Biochemist: The target is a RusA family crossover junction endodeoxyribonuclease from Pediococcus.

Target sequence: MIKLTIPGEPVSASRPRVTGRGFAFIAEPYRSYKKMAHQVIKKQYSAEPMQGTLHVQIKFYRSVQKRVSKVERLRRLSGVHRPTMKPDIDNLFKAVTDACTGVVWKDDNQIVSTKSEKFYSEEPRVEIYVEEL

Starting binder: QMSDEELERRAAEQLDYFFKHYSADETIRMLTDEIRAARARAAAAAAAEGGEEEEERLRQYVRFLEMMLARLRERLRQ

Backbone model:
């Protein structure tokens, strides 16, 4: 089992946009997040991309909003309450798997099993666990 | 699911936060009330069909709050 960590607030994937000249581009904040995540992952995983069948677990840690009550803050940081707002977990998953593809594994079609969870933390980050089956 | 070491570290961090923002009396009252509420929710989850995961989460939360309260009381004795 391999563990990788992306620092910072989790960012959801967004669809590429098309310019008036027909060129595709990726909008912020996803464009910058993807570039940073890719570089961070490359520094943590230098072996050949995995080619086997994969189980991928991802934990998304977002910050607690400053305006919540002291009791709600404790409930969120303990995991009793979890994020139930945007960004959606499927878009968060897409962002992370895009950053891993070509580095950690060859193609995300190798992922046959996954578990993704959203949490709160005082240290926003994404934790990625990869296991060859 | 957090180790006891990770729970202890988080409890210390949150107690430091509460010392910055609230009185000791207010913090004791809040922790005591929340422990009581979380224990009641854990007991309800234990009695419910399929409530094992919720019960475990709430029991971990109670341990976390109890660690905060114990550290607070120790600090006040000094």
């Amino acid at each position: 089992m391999i563990k990788l960590t992306i620092p910072g607030e989790p960012v959801s994937a967004s669809r590429p946009r098309v310019t008036g000249r027909g060129f595709a581009f990726i909008a912020e904040p996803y464009r910058s997040y993807k570039k940073m995540a890719h570089q961070v992952i490359k520094k943590q995983y230098s072996a050949e991309p995995m080619q086997g069948t994969l189980h991928v677990q991802i934990k998304f840690y977002r910050s607690v909003q400053k305006r919540v009550s002291k009791v709600e803050r404790l409930r969120r940081l303990s995991g009793v309450h979890r994020p139930t707002m945007k960004p959606d977990i499927d878009n968060l998953f897409k962002a992370v798997t895009d950053a891993c593809t070509g580095v950690v594994w060859k193609d995300d079609n190798q992922i046959v099993s996954t578990k993704s969870e959203k949490f709160y933390s005082e240290e926003p980050r994404v934790e990625i666990y990869v296991e060859e089956l | 699911q957090m180790s006891d070491e990770e729970l202890e570290r988080r409890a210390a961090e949150q107690l430091d936060y509460f010392f910055k923002h609230y009185s000791a009396d207010e913090t004791i009252r809040m922790l005591t009330d929340e422990i009581r509420a979380a224990r009641a929710r854990a007991a309800a989850a234990a009695a419910a069909e399929g409530g094992e995961e919720e019960e475990e989460r709430l029991r971990q939360y109670v341990r976390f709050l109890e660690m905060m309260l114990a550290r607070l009381r120790e600090r006040l004795r000094q």

Structural biologist: Every structure and outcome here is a computed prediction, with no experiment to confirm it.

Biochemist: What does Y17E+S23T+A24P+R57L do to the binder?

Structural biologist: Binder Y17 rests against target R73, and R57 grazes target G79 and V80; S23 and A24 have no steady partners. The design is predicted to diminish binding. No reliable pose emerges, so contacts cannot explain the loss.

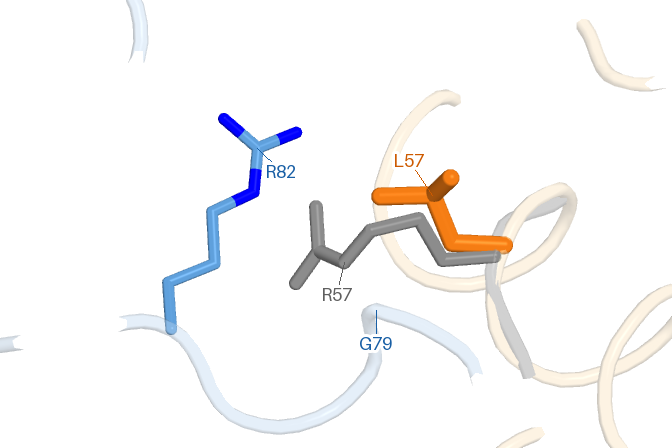
R57L overlaid on the earlier pose near target G79 and R82, with the old side chain gray, the new orange and target residues blue. These views use one predicted model apiece and draw its polar contacts as dashes; the description keeps to bonds found in a majority of the models.

Biochemist: And Y17E+E34G+R57L+Y61M?

Structural biologist: Besides repeating two substitutions, this changes binder E34, salt-bridged to target R75, and Y61, which lies against target L74, R75, S78 and V80. Together they are predicted to diminish binding. Placement is uncertain, and no single substitution can be blamed.

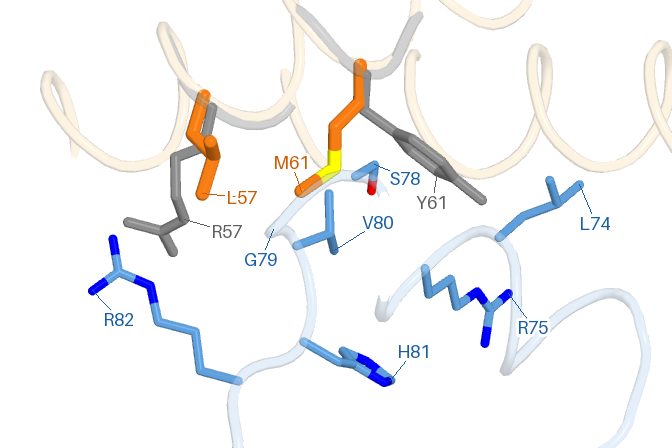
Y61M+R57L overlaid on the earlier pose near target L74, R75, S78 and V80.

Biochemist: What about M2F?

Structural biologist: M2, in the binder's opening loop, only brushes target S78. Phenylalanine is predicted to boost binding greatly, giving a new running best. It meets target S78, G79 and F119, while binder R10 gains a hydrogen bond to the target's Y120 backbone. The ring probably anchors the loop by burying more surface.

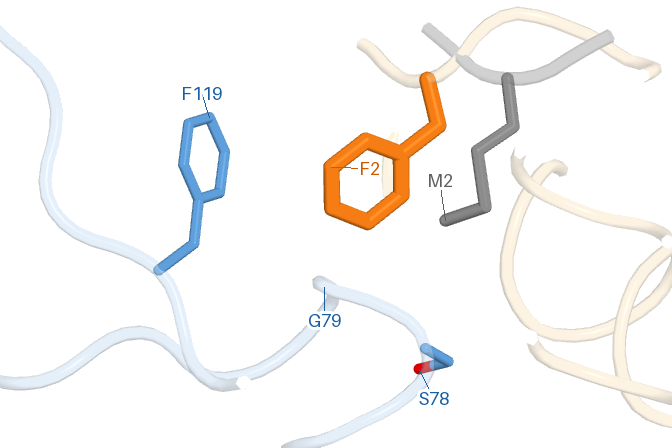
M2F with target S78, G79 and F119.

Biochemist: How does Q14A+Y17Q+R41F+L65Y compare?

Structural biologist: Binder Q14 hydrogen-bonds to target R73 and E122 and touches L74 and L77. Binder Y17 contacts target R73, R41 sits near the like-charged target R75, and L65 skims target L74. This combination is predicted to diminish binding sharply. Without a dependable pose, the cause stays unresolved.

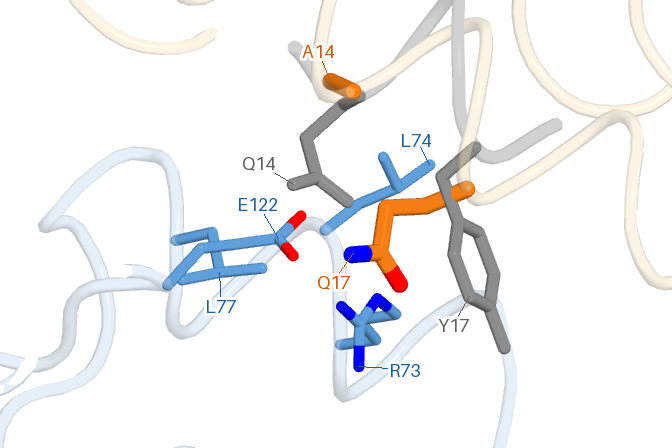
Q14A+Y17Q overlaid on the earlier pose near target R73, L74, L77 and E122.

Biochemist: And F2L+L7I+E26Q+Y61F?

Structural biologist: Binder F2 covers target S78, G79 and F119, and Y61 covers target R75, S78 and V80. L7 and E26 lightly touch target S78 and K70, respectively. The set is predicted to diminish binding severely, leaving no trustworthy pose. Losing the F2 ring may contribute, but that change isn't isolated.

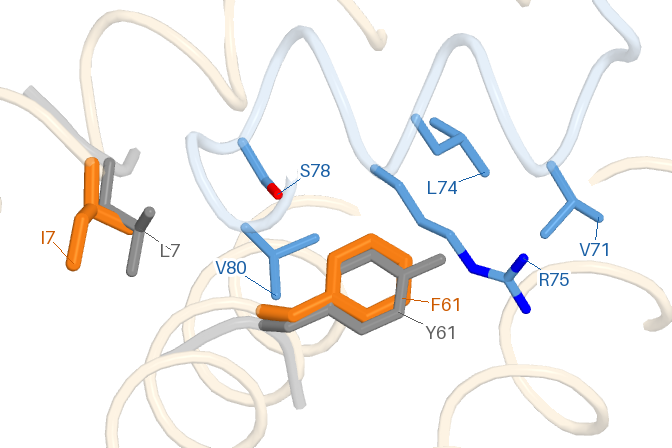
Y61F+L7I with target V71, L74, R75, S78 and V80.

Biochemist: What happens with F18M alone?

Structural biologist: F18, on the binder's first helix, leans on target K70 and L74. Methionine is predicted to diminish binding greatly. The pose is uncertain, but a flexible chain may be a poor replacement for a broad, flat ring.

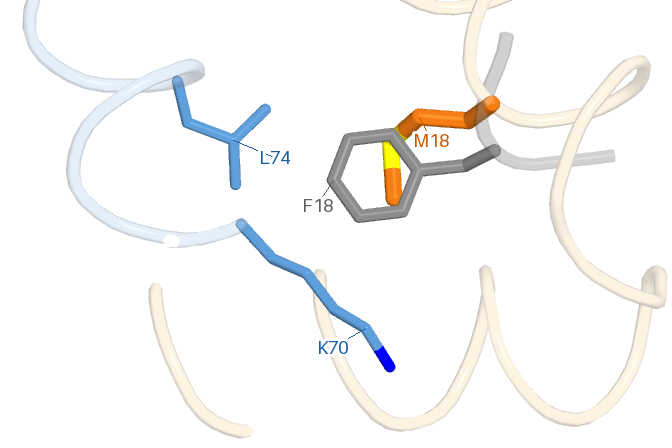
F18M with target K70 and L74.

Biochemist: And Q14W?

Structural biologist: The glutamine hydrogen-bonds to target R73 and E122 and nestles against L74 and L77. Replacing it with tryptophan is predicted to diminish binding steeply. No clear pose results; perhaps the indole is too bulky for this space.

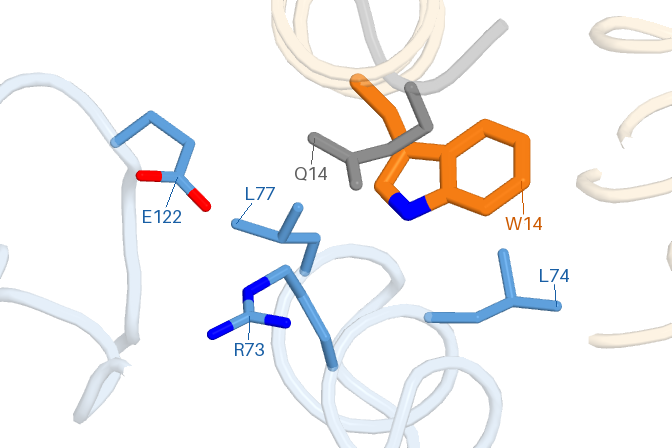
Q14W with target R73, L74, L77 and E122.

Biochemist: What about R10P?

Structural biologist: Binder R10 hydrogen-bonds to the target backbone at L77 and Y120. Proline is predicted to diminish binding drastically, with no settled pose. It cannot donate those bonds and probably distorts the first helix too.

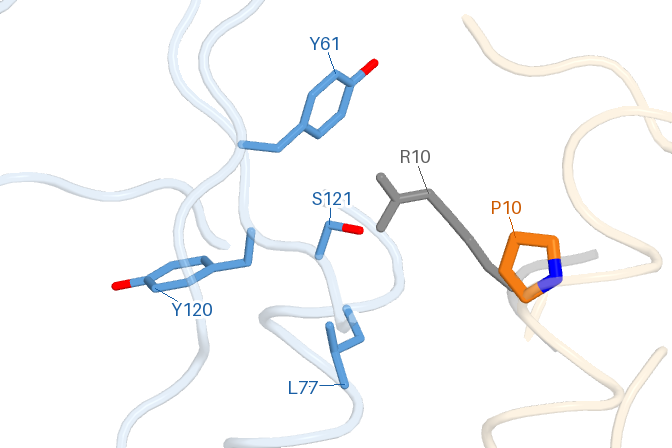
R10P overlaid on the earlier pose near target Y61, L77, Y120 and S121.

Biochemist: How does the binder take Y61H?

Structural biologist: This third-helix tyrosine lies across target R75, S78 and V80. Histidine is predicted to boost binding and joins the running best. It keeps those contacts and hydrogen-bonds to target S78, while binder M30 and L65 settle against target K70 and L74, respectively. A smaller polar ring seems to fit better.

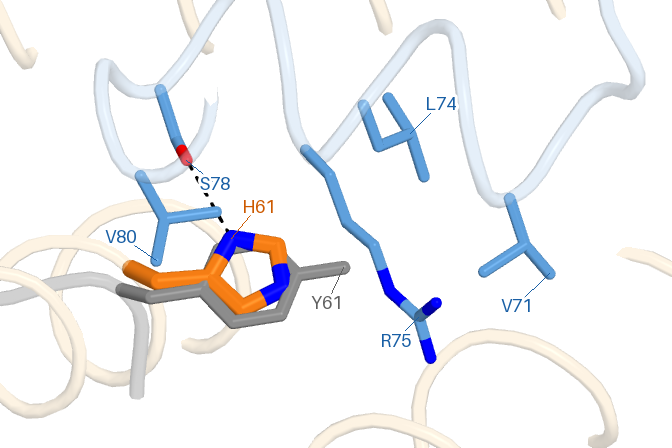
Binder Y61H with target V71, L74, R75, S78 and V80.

Biochemist: And R9K+E13Q+Q14A+D16N?

Structural biologist: Binder R9 and D16 lack steady partners, E13 touches target E122 near the like-charged E123, and Q14 still bonds to target R73 and E122. The design is predicted to boost binding, so all four substitutions carry forward.

K9 forms a salt bridge with target E123, though near positive R125. Q13 stays against target E122, A14 grazes target L77 and E122, and N16 remains free. Binder Y17, F18 and L31 gain packing, while F2 and M30 lose some. Better charge matching may help, but no substitution earns individual credit.

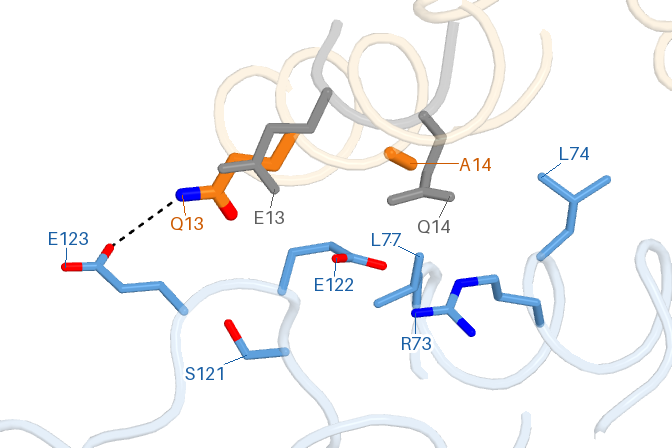
Q14A+E13Q with target R73, L74, L77, E122 and E123.

Biochemist: What does F64Y do?

Structural biologist: Binder F64 sits against target L74, L77 and S78. Adding the hydroxyl is predicted to diminish binding. Tyrosine retains the latter two contacts, but both it and binder H61 lose target L74, and binder Q60 loses its bond to the target's S78 backbone. The polar tip may unsettle this largely nonpolar patch.

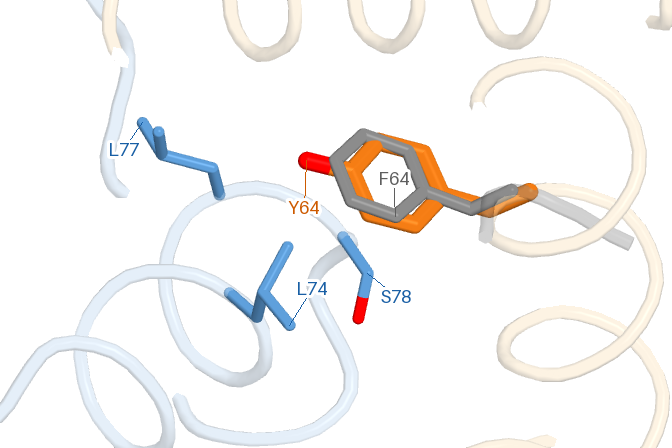
F64Y with target L74, L77 and S78.

Biochemist: And the charge reversal R41E?

Structural biologist: Binder R41 lies close to another positive residue, target R75. Glutamate is predicted to leave binding about the same and isn't kept. It does form a salt bridge with that arginine; the cost of shedding water may offset the attraction.

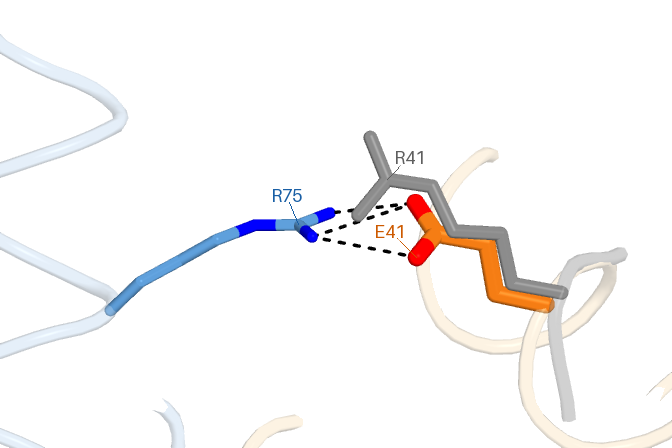
R41E with target R75.

Biochemist: What about M30L?

Structural biologist: M30, on the binder's second helix, contacts target K70 and L74. Leucine is predicted to boost binding and enters the running best. Its partners are identical, so contacts don't explain the gain, though a less flexible side chain might help.

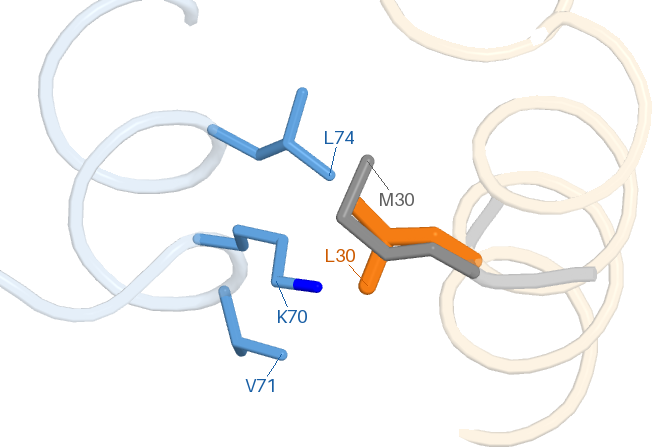
M30L with target K70, V71 and L74.

Biochemist: And A24S?

Structural biologist: Binder A24 makes no lasting target contact. Predicted binding is essentially unchanged, and the running best stands. Serine finds no partner either, presumably because it lies outside the interface.

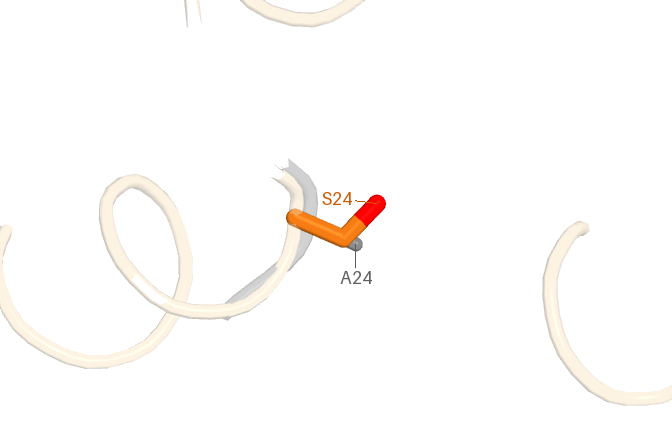
A24S, with no target residue close enough to draw.

Biochemist: How does F18N fare?

Structural biologist: Binder F18 now spans target K70, R73 and L74. Asparagine is predicted to diminish binding. It scarcely reaches target L74, and binder Q13, A14 and Y17 lose contacts, although F64 gains one. As with methionine, the missing ring is the likely problem.

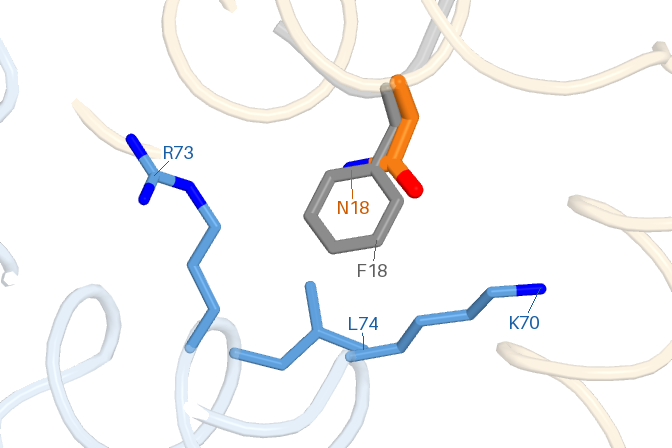
F18N with target K70, R73 and L74.

Biochemist: And R10W?

Structural biologist: The arginine still bonds to the target's L77 and Y120 backbone. This substitution is predicted to diminish binding. Tryptophan instead lies against target Y61 and S78, and binder E6 switches its salt bridge from target R125 to K59. Packing apparently cannot replace the backbone hydrogen bonds.

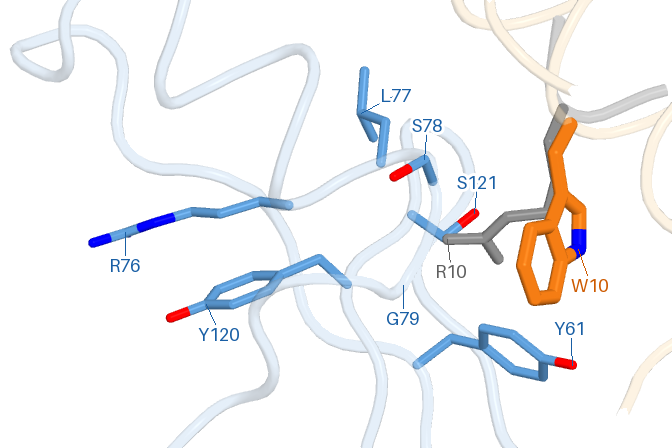
R10W with target Y61, L77, S78 and Y120.

Biochemist: What about F2L+E34K+H61F+F64D?

Structural biologist: Binder F2 touches target F119, E34 pairs with target R75, and F64 meets target L77 and S78. H61 contacts target L74, R75 and V80 and bonds to S78. Changing all four is predicted to diminish binding heavily. There is no convincing pose; charge repulsion and lost packing are plausible but inseparable causes.

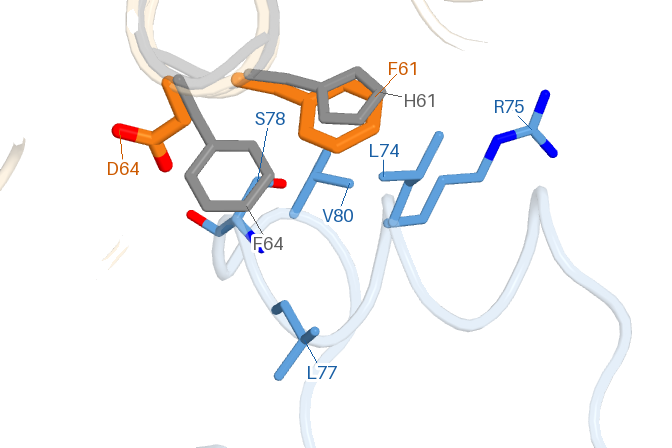
H61F+F64D overlaid on the earlier pose near target L74, R75, L77, S78 and V80.

Biochemist: And E6D?

Structural biologist: Binder E6 forms a salt bridge with target R125. Shortening it leaves predicted binding about level, so glutamate stays. Aspartate has no steady partner, but binder K9 also loses its proximity to target R125, so the effects may cancel.

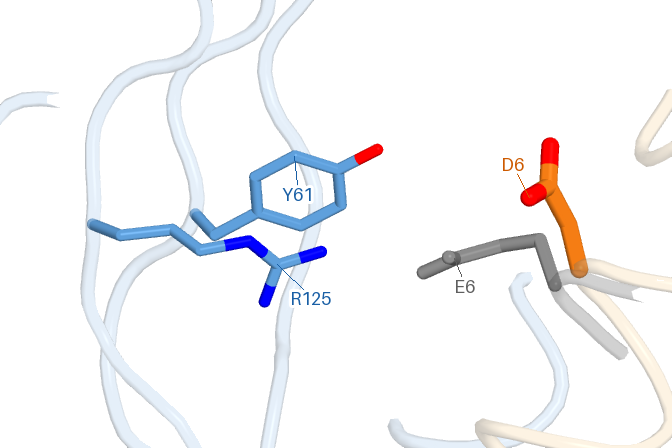
E6D with target Y61 and R125.

Biochemist: Which design is best overall?

Structural biologist: The one carrying M2F+R9K+E13Q+Q14A+D16N+M30L+Y61H, which is predicted to boost binding greatly over the start, with a confidently modelled interface.

Its sequence: QFSDEELEKRAAQALNYFFKHYSADETIRLLTDEIRAARARAAAAAAAEGGEEEEERLRQHVRFLEMMLARLRERLRQ

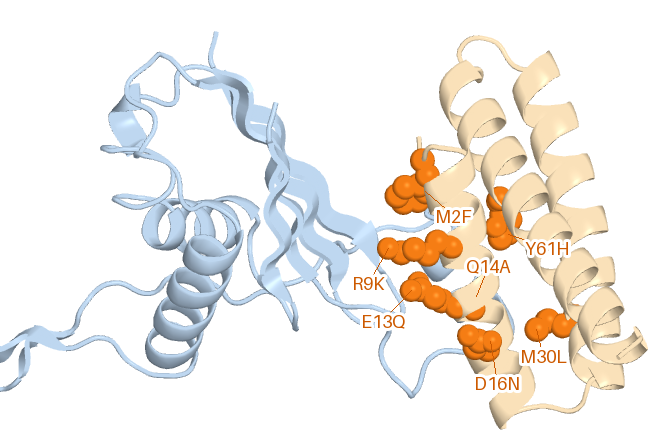
The final complex, with the target pale blue, the binder pale orange and side chains that differ from the start as orange spheres.

Biochemist: So what does this target want from a binder?

Structural biologist: The predictions favor covering the target helix from K70 to S78, especially L74, with nonpolar side chains: phenylalanine at binder positions 18 and 64, and leucine at 30. They also favor phenylalanine at binder position 2 against target F119, arginine at 10 bonding to the target backbone, and histidine at 61 bonding to target S78.

Near the target's acidic E122 and E123, binder K9, Q13 and a small A14 are favored as part of a group. Gaining a salt bridge at binder position 41 or losing one at 6 makes little difference. In the binder, the predictions argue against proline or tryptophan at 10, great bulk at 14, losing the ring at 18 and adding a hydroxyl at 64.